Minibinder design against a DUF6129 domain-containing protein

The target is a DUF6129 domain-containing protein from Gammaproteobacteria.

Target sequence: MLEEALLDNLAAQAAQAPLDDARLAELRLAFPGLSLTLCSDNDVPPKLQPVRGGEGFSLYLVDAREHCASLTNDAQNASGVVLALHDDD

Starting minibinder: SPDFLNILMKLPDGEYVMIKVSEDRSEARAVNDPGVTVEIIDGNKVLVTLKDGRKFILDLDTRTFTELN

Predicted structure:
Amino acid sequence: MLEEALLDNLAAQAAQAPLDDARLAELRLAFPGLSLTLCSDNDVPPKLQPVRGGEGFSLYLVDAREHCASLTNDAQNASGVVLALHDDD
Amino acid sequence: SPDFLNILMKLPDGEYVMIKVSEDRSEARAVNDPGVTVEIIDGNKVLVTLKDGRKFILDLDTRTFTELN
């Protein structure tokens, strides 16, 4: 279960600097125990809606209850986050 | 945008690789880790090779993976 306050804090911190690999590592230190994954928003299925966002990125949730994890909109059963970068071209 | 399957496979280091598979299962790639390569085998299995050379078979129907020895 991911709390709304945690998602708000993560979105706010993700908005503070460009989301490259070095920034992702800083976010992982700030949110230990939260699975954080970076990708392009072009690689998220179009039927999913982001749960948060900021300038240049969207947040999606990860459900890891099965052997392979999947993207979800269900915060009750989520344990991870995908940060999806918007295309700027 | 065309539909696709998006699978997150947990690596031994605890991080996820995100594997994007086309709806017809003709193409697959690891979209968030340039060191990971993928190859579709038999239309329902994906060979995942990590940067360190470790290999896994991902079954698209059962959504399970196992390491090759």
């Amino acid at each position: 279960m991911l709390e709304e306050a945690l998602l708000d804090n993560l979105a706010a911190q993700a908005a503070q600097a460009p989301l490259d690999d070095a920034r992702l590592a800083e976010l992982r230190l700030a949110f230990p125990g939260l699975s954080l994954t970076l990708c392009s928003d072009n690689d998220v299925p179009p039927k999913l809606q982001p749960v948060r966002g900021g300038e240049g990125f969207s947040l999606y949730l990860v459900d890891a209850r099965e052997h392979c994890a999947s993207l979800t909109n269900d915060a009750q059963n989520a344990s991870g986050v995908v940060l999806a970068l918007h295309d700027d071209d | 945008s065309p539909d696709f399957l998006n699978i997150l496979m947990k690596l031994p280091d605890g991080e996820y690789v995100m594997i994007k598979v086309s709806e017809d299962r003709s193409e697959a790639r690891a979209v968030n880790d340039p060191g990971v390569t993928v190859e579709i085998i038999d239309g329902n299995k994906v060979l995942v090779t990590l940067k360190d050379g470790r290999k896994f078979i991902l079954d698209l129907d059962t959504r399970t993976f196992t390491e090759l020895n």

Every structure and binding outcome here comes from computation, and none has been measured.

Step 1 makes F4Y, E15D, K20N and T64H in the starting binder. F4 rests on the target's D43, V44 and P45, and T64 on its H67. E15 forms a salt bridge with target R28, while K20 forms one with target D43 and hydrogen-bonds to the N42 backbone. Together, the substitutions are predicted to loosen binding greatly, and the starting design remains the running best. The variant cannot be placed reliably on the target, though losing the positive charge beside D43 is a plausible cause.

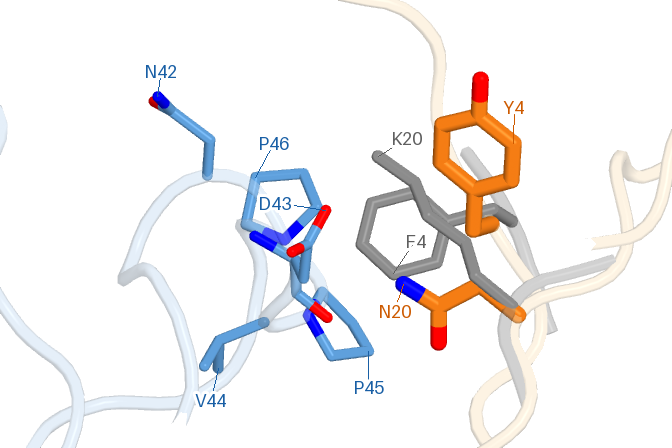
F4Y and K20N overlaid on the earlier pose near target N42 to P46, with old side chains gray, new ones orange and target residues blue. Here and below, any dashes link polar atoms that lie close in one sampled model; the description keeps to bonds found in a majority of the models.

Step 2 tries S1V and R29Q. Binder S1 touches target P46, and R29 forms a salt bridge with target D43. The variant's affinity is estimated to be lower than that of the running best, so it is dropped. V1 still touches P46, but Q29 has no lasting contact, which suggests that the salt bridge matters.

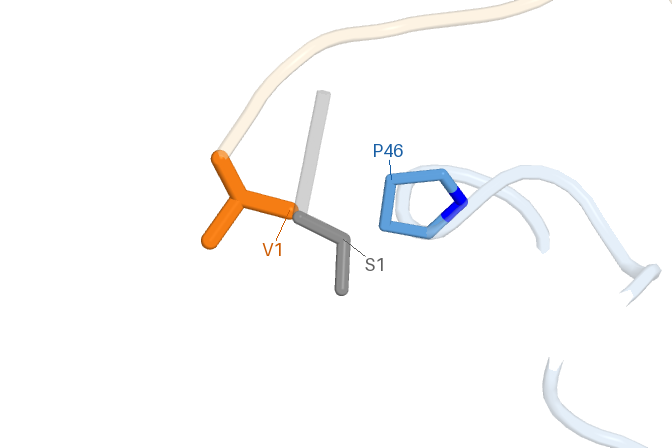
S1V beside target P46.

Step 3 combines N6L, M18L, S22D and F65Y. Binder N6 hydrogen-bonds to the target's D43 backbone and touches P45, M18 lies against target C39 and V82, and S22 has no stable contact. F65 meets target H67 and C68, with a backbone hydrogen bond to H67. The set is predicted to be unfavorable for binding and is not kept. L6 loses the hydrogen bond, L18 loses V82 and binder L8 slips off target S70, while the contacts at 22 and 65 are unchanged. Leucine may lack methionine's reach at 18, but this step cannot separate the causes.

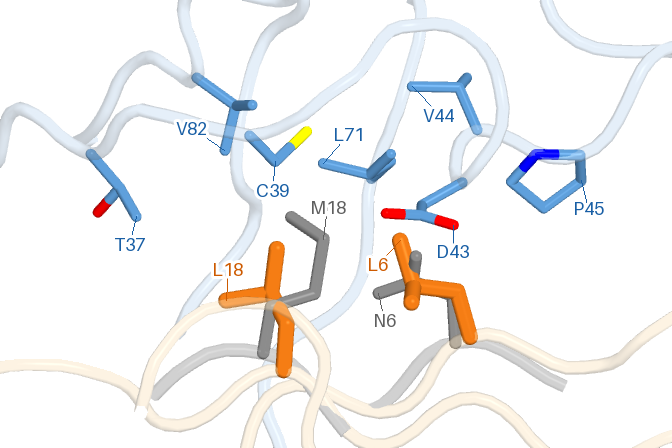
N6L and M18L with target C39, D43, P45, L71 and V82.

Step 4 makes L8I, K20R, V31I and R63D. Binder L8 sits against target V62, A69, S70 and L71 and pairs with the A69 backbone. K20 engages target N42 and D43, V31 touches D43, and R63 pairs with the backbone of target C68. In predicted binding, the advantage goes to the variant, which becomes the running best. The new residues keep those contacts, while I31 adds target C39 and D63 settles against C68. Elsewhere, binder G14 gains a backbone hydrogen bond to target S35, and Y16 trades target A69 for T37 and G80. Binder E15 lets go of target R28, and M18 of target C39. The larger aliphatic group at 31 and a slight reseating may improve the fit, but no substitution can be credited alone.

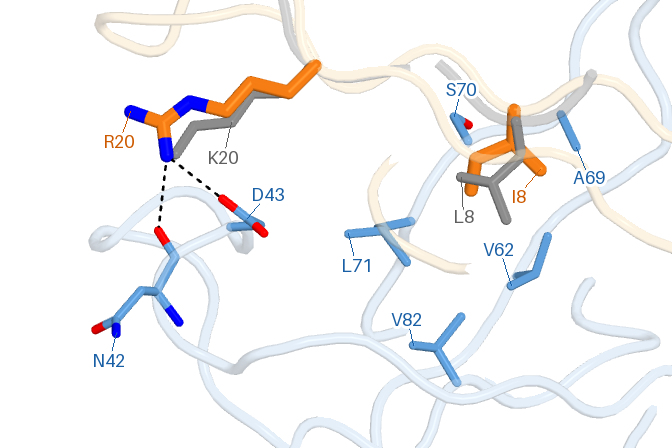
L8I and K20R with target N42, D43, V62 and A69 to L71.

Step 5 tries F4M, I7S, Y16F and R20K. Binder F4 covers target D43 to P45, I7 touches target C68, Y16 lies across target S35, T37, V62 and G80, and R20 holds target N42 and D43. The variant is expected to bind more weakly than the running best and is set aside. M4 has no settled contact, S7 only grazes C68, F16 loses T37, and K20 keeps the salt bridge without the N42 hydrogen bond. Binder K10 picks up target A64, but other contacts go, including the backbone pairing of binder D63. Several small losses probably add up.

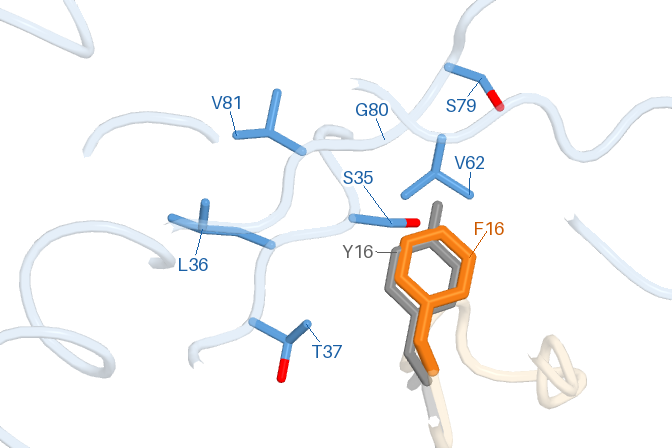
Y16F with target S35, T37, V62 and G80.

Step 6 makes F4S, I7T, I8R and D63S. Binder F4 rests on target D43 to P45, I7 and D63 meet target C68, and I8, on the first strand, fits against target V62 and A69 to L71. Engineered into the running best, the substitutions sharply weaken modelled binding and are discarded. No dependable pose emerges. A likely problem is arginine's charge on a largely nonpolar patch.

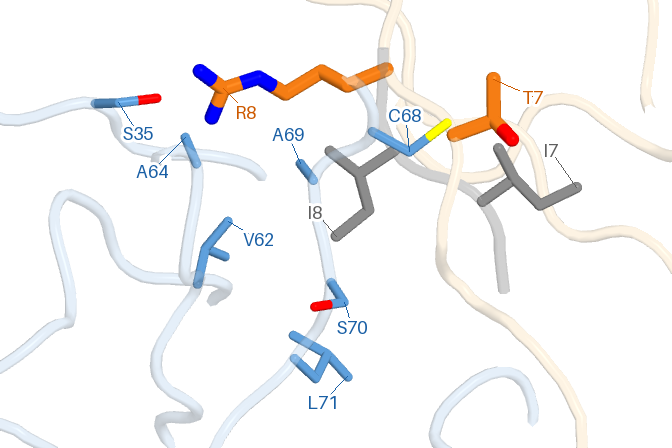
I8R and I7T near target V62 and C68 to L71.

Step 7 pairs F4S with R20K, changing the ring on target D43 to P45 and the arginine at target N42 and D43. The variant's affinity is estimated to be close to that of the running best, which stays in place. S4 makes no consistent contact. K20 loses the N42 hydrogen bond but keeps the salt bridge and leans on D43, and binder M18 regains target C39. The ring at 4 thus looks dispensable and lysine adequate at 20, so the losses in steps 5 and 6 probably owe more to their other substitutions.

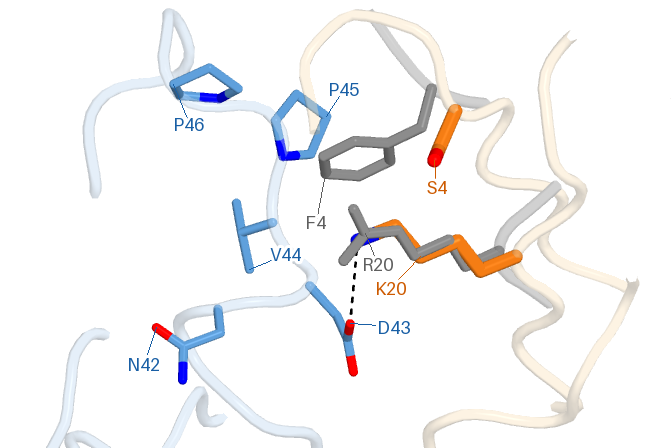
F4S and R20K beside target N42 to P46.

Step 8 makes N6L and I7P in the loop before the binder's first strand. N6 hydrogen-bonds to the target's D43 backbone and touches P45, and I7 touches target C68. The pair is predicted to be favorable for binding and is carried forward. L6 gives up the hydrogen bond but spans target P45 and L71. P7 has no regular partner, and binder I8 loses target V62. The added nonpolar contact may outweigh the lost bond, and proline may stiffen the loop.

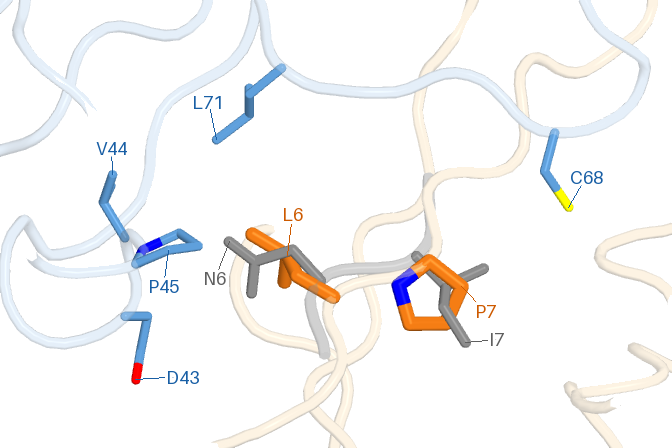
N6L and I7P with target D43, P45, C68 and L71.

Step 9 tries F4W, E15W, Y16S and T64D. Binder F4 now touches target D43 and P45, E15 has no stable partner, Y16 covers target S35, T37, V62 and G80, and T64 touches target H67. Computed binding favors the running best by a wide margin. W4 spreads over target D43 to P46 and hydrogen-bonds to the D43 backbone, and D64 adds a hydrogen bond to H67. However, neither W15 nor S16 engages the target, and binder G14 and N32 lose their bonds to target S35 and T37. Removing the tyrosine ring probably costs more than the gains elsewhere repay.

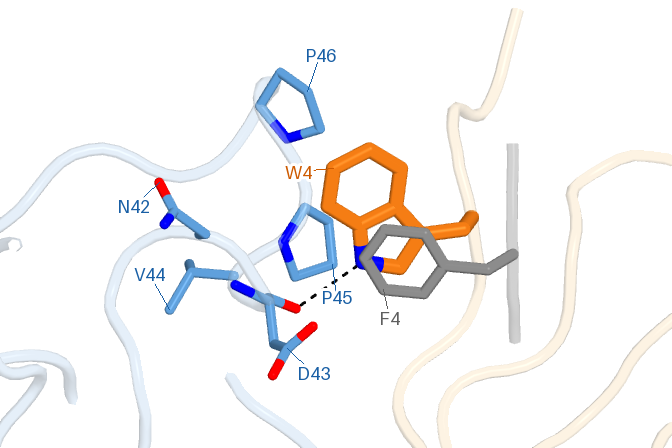
F4W against target N42 to P46.

Step 10 makes R20M and F65D. Binder R20 bonds with target N42 and D43, and F65 lies on target C68. The variant is predicted to bind far more weakly than the running best and is dropped. Its placement is uncertain, but methionine cannot form a salt bridge and aspartate is a poor replacement for a ring, so either could be responsible.

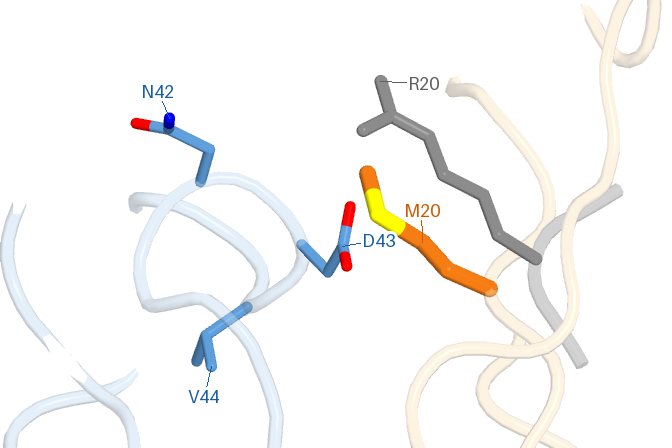
R20M beside target N42, D43 and V44.

Step 11 makes R20E and F65L, replacing the same partners of target N42, D43 and C68. Built into the running best, the pair is predicted to loosen binding severely and is not kept. There is no trustworthy pose to inspect. Glutamate would presumably repel target D43, and leucine's share of the loss is unknown.

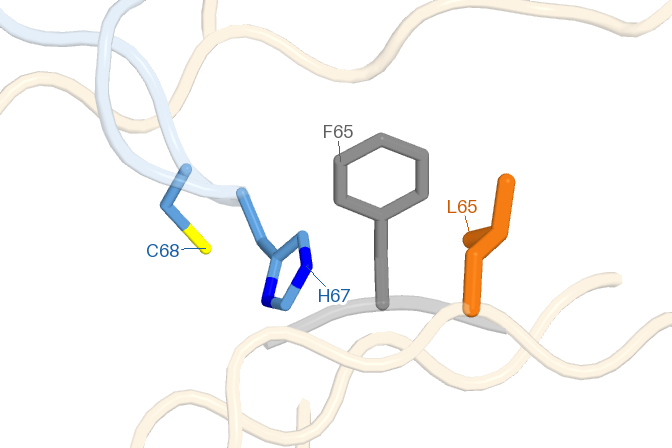
F65L near target H67 and C68.

Step 12 makes F65Y alone, on the binder's seventh strand, where phenylalanine rests on target C68. The variant's affinity is estimated to be higher than that of the running best, which it replaces. Y65 contacts both target H67 and C68. No new hydrogen bond appears, so the gain probably comes from better seating of the ring. Since F65Y and N6L have now both featured in improvements, suspicion for step 3 falls on M18L or S22D, although the background differed.

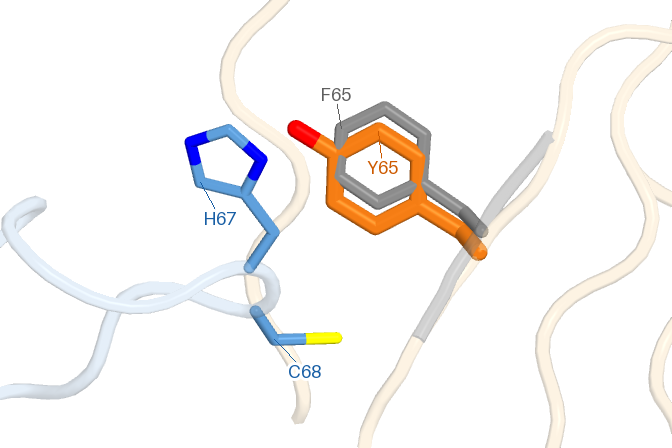
F65Y near target H67 and C68.

Step 13 tries M18I and I31L. Binder M18 reaches target V82, and I31 touches target C39 and D43. The pair is predicted to be strongly unfavorable for binding and is discarded. Without a reliable pose, contacts cannot explain the result. Both substitutions stay nonpolar, which suggests that shape matters at one or both sites.

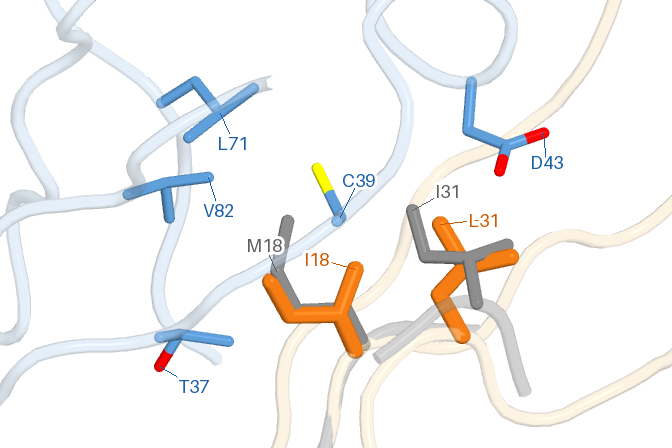
I31L and M18I with target C39, D43 and V82.

Step 14 makes Y16M and Y65D. Binder Y16 covers target S35, T37, V62 and G80, and Y65 covers target H67 and C68. In modelled binding, the running best keeps a large advantage. M16 still reaches the target's strands, trading G80 for L36, but D65 disengages and binder D63 loses its backbone pairing with C68. The contacts point mainly to the missing ring at 65, without clearing Y16M.

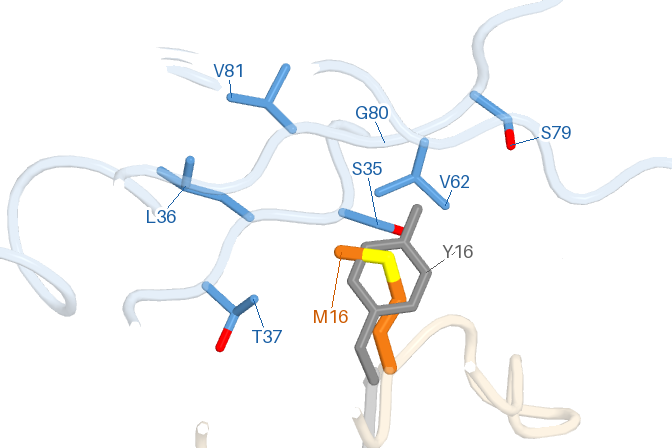
Y16M with target S35, L36, T37, V62 and G80.

Step 15 combines I8L, Y16L, R20K and N32I. Binder I8 lies along target A69 to L71, Y16 spans target S35, T37, V62 and G80, R20 holds target N42 and D43, and N32 hydrogen-bonds to target T37. The variant is expected to bind much more weakly than the running best and is dropped. It has no well-defined pose. Because L8 and K20 appear in earlier designs with defined interfaces, losing the ring at 16 or the polar group at 32 seems the likelier cause.

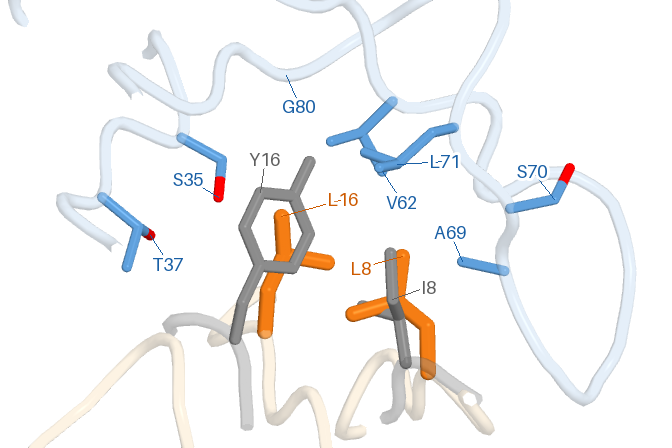
I8L and Y16L near target S35, T37, V62 and A69 to L71.

Step 16 makes I8F, R20H, D63S and Y65S. Binder I8 meets target A69 to L71, R20 meets target N42 and D43, D63 pairs with target C68, and Y65 covers target H67 and C68. Introduced into the running best, the set greatly reduces predicted binding and is rejected. The pose is unresolved, leaving crowding at 8, a mostly neutral histidine at 20 and the lost ring at 65 as possible causes.

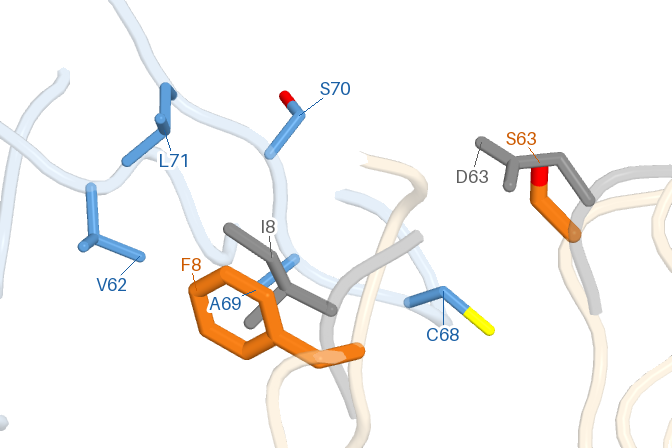
I8F and D63S near target V62 and C68 to L71.

Step 17 tries N32W and Y65T. Binder N32 touches and hydrogen-bonds to target T37, and Y65 rests on target H67 and C68. The variant's affinity is estimated to be far below that of the running best, which is retained. No credible complex results. Tryptophan may be too bulky beside T37, and threonine too small to replace the ring.

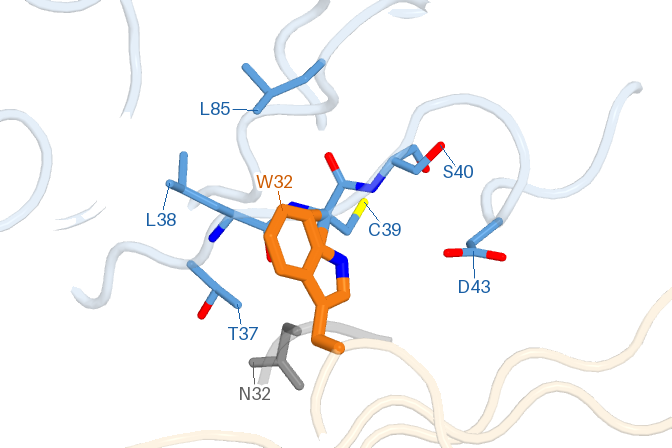
N32W with target T37 to S40, D43 and L85.

The best design overall comes from step 12. It carries N6L, I7P, L8I, K20R, V31I, R63D and F65Y, has a confidently modelled interface, and is predicted to bind far better than the start.

Final sequence: SPDFLLPIMKLPDGEYVMIRVSEDRSEARAINDPGVTVEIIDGNKVLVTLKDGRKFILDLDTDTYTELN

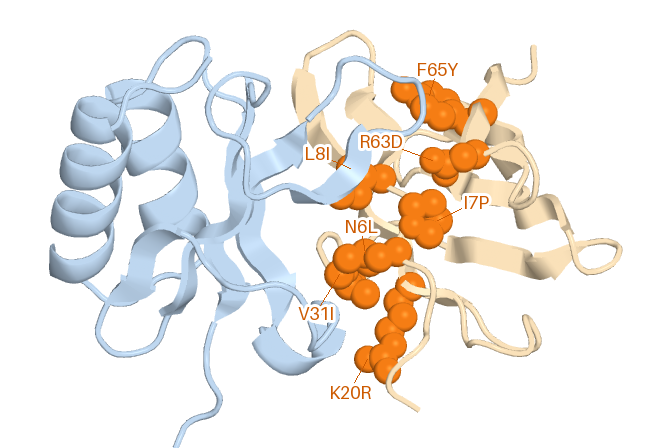
The final complex, with the target pale blue, the binder pale orange and side chains that differ from the start as orange spheres.

The predictions favor a binder that meets target D43 with positive charge from positions 20 and 29, with arginine at both, though lysine appears acceptable at 20. They favor tyrosine at binder 16, across target S35, T37, V62 and G80, and at binder 65, against target H67 and C68. F65Y is the only gain isolated to a single substitution. The preferred nonpolar residues are L6 on target P45 and L71, I8 along target A69 to L71, M18 on target V82, and I31 on target C39 and D43. A small polar side chain at binder 32 suits target T37, and backbone hydrogen bonds join binder 8, 14 and 63 to target A69, S35 and C68, respectively.

The ring at binder 4 and the salt bridge from binder 15 appear optional. The predictions disfavor removing or reversing the positive charges beside target D43, giving up the rings at binder 16 and 65, placing charge or bulk at 8, and reshaping 18, 31 or 32 in the final design. These cautions are inferred from substitutions made in combination.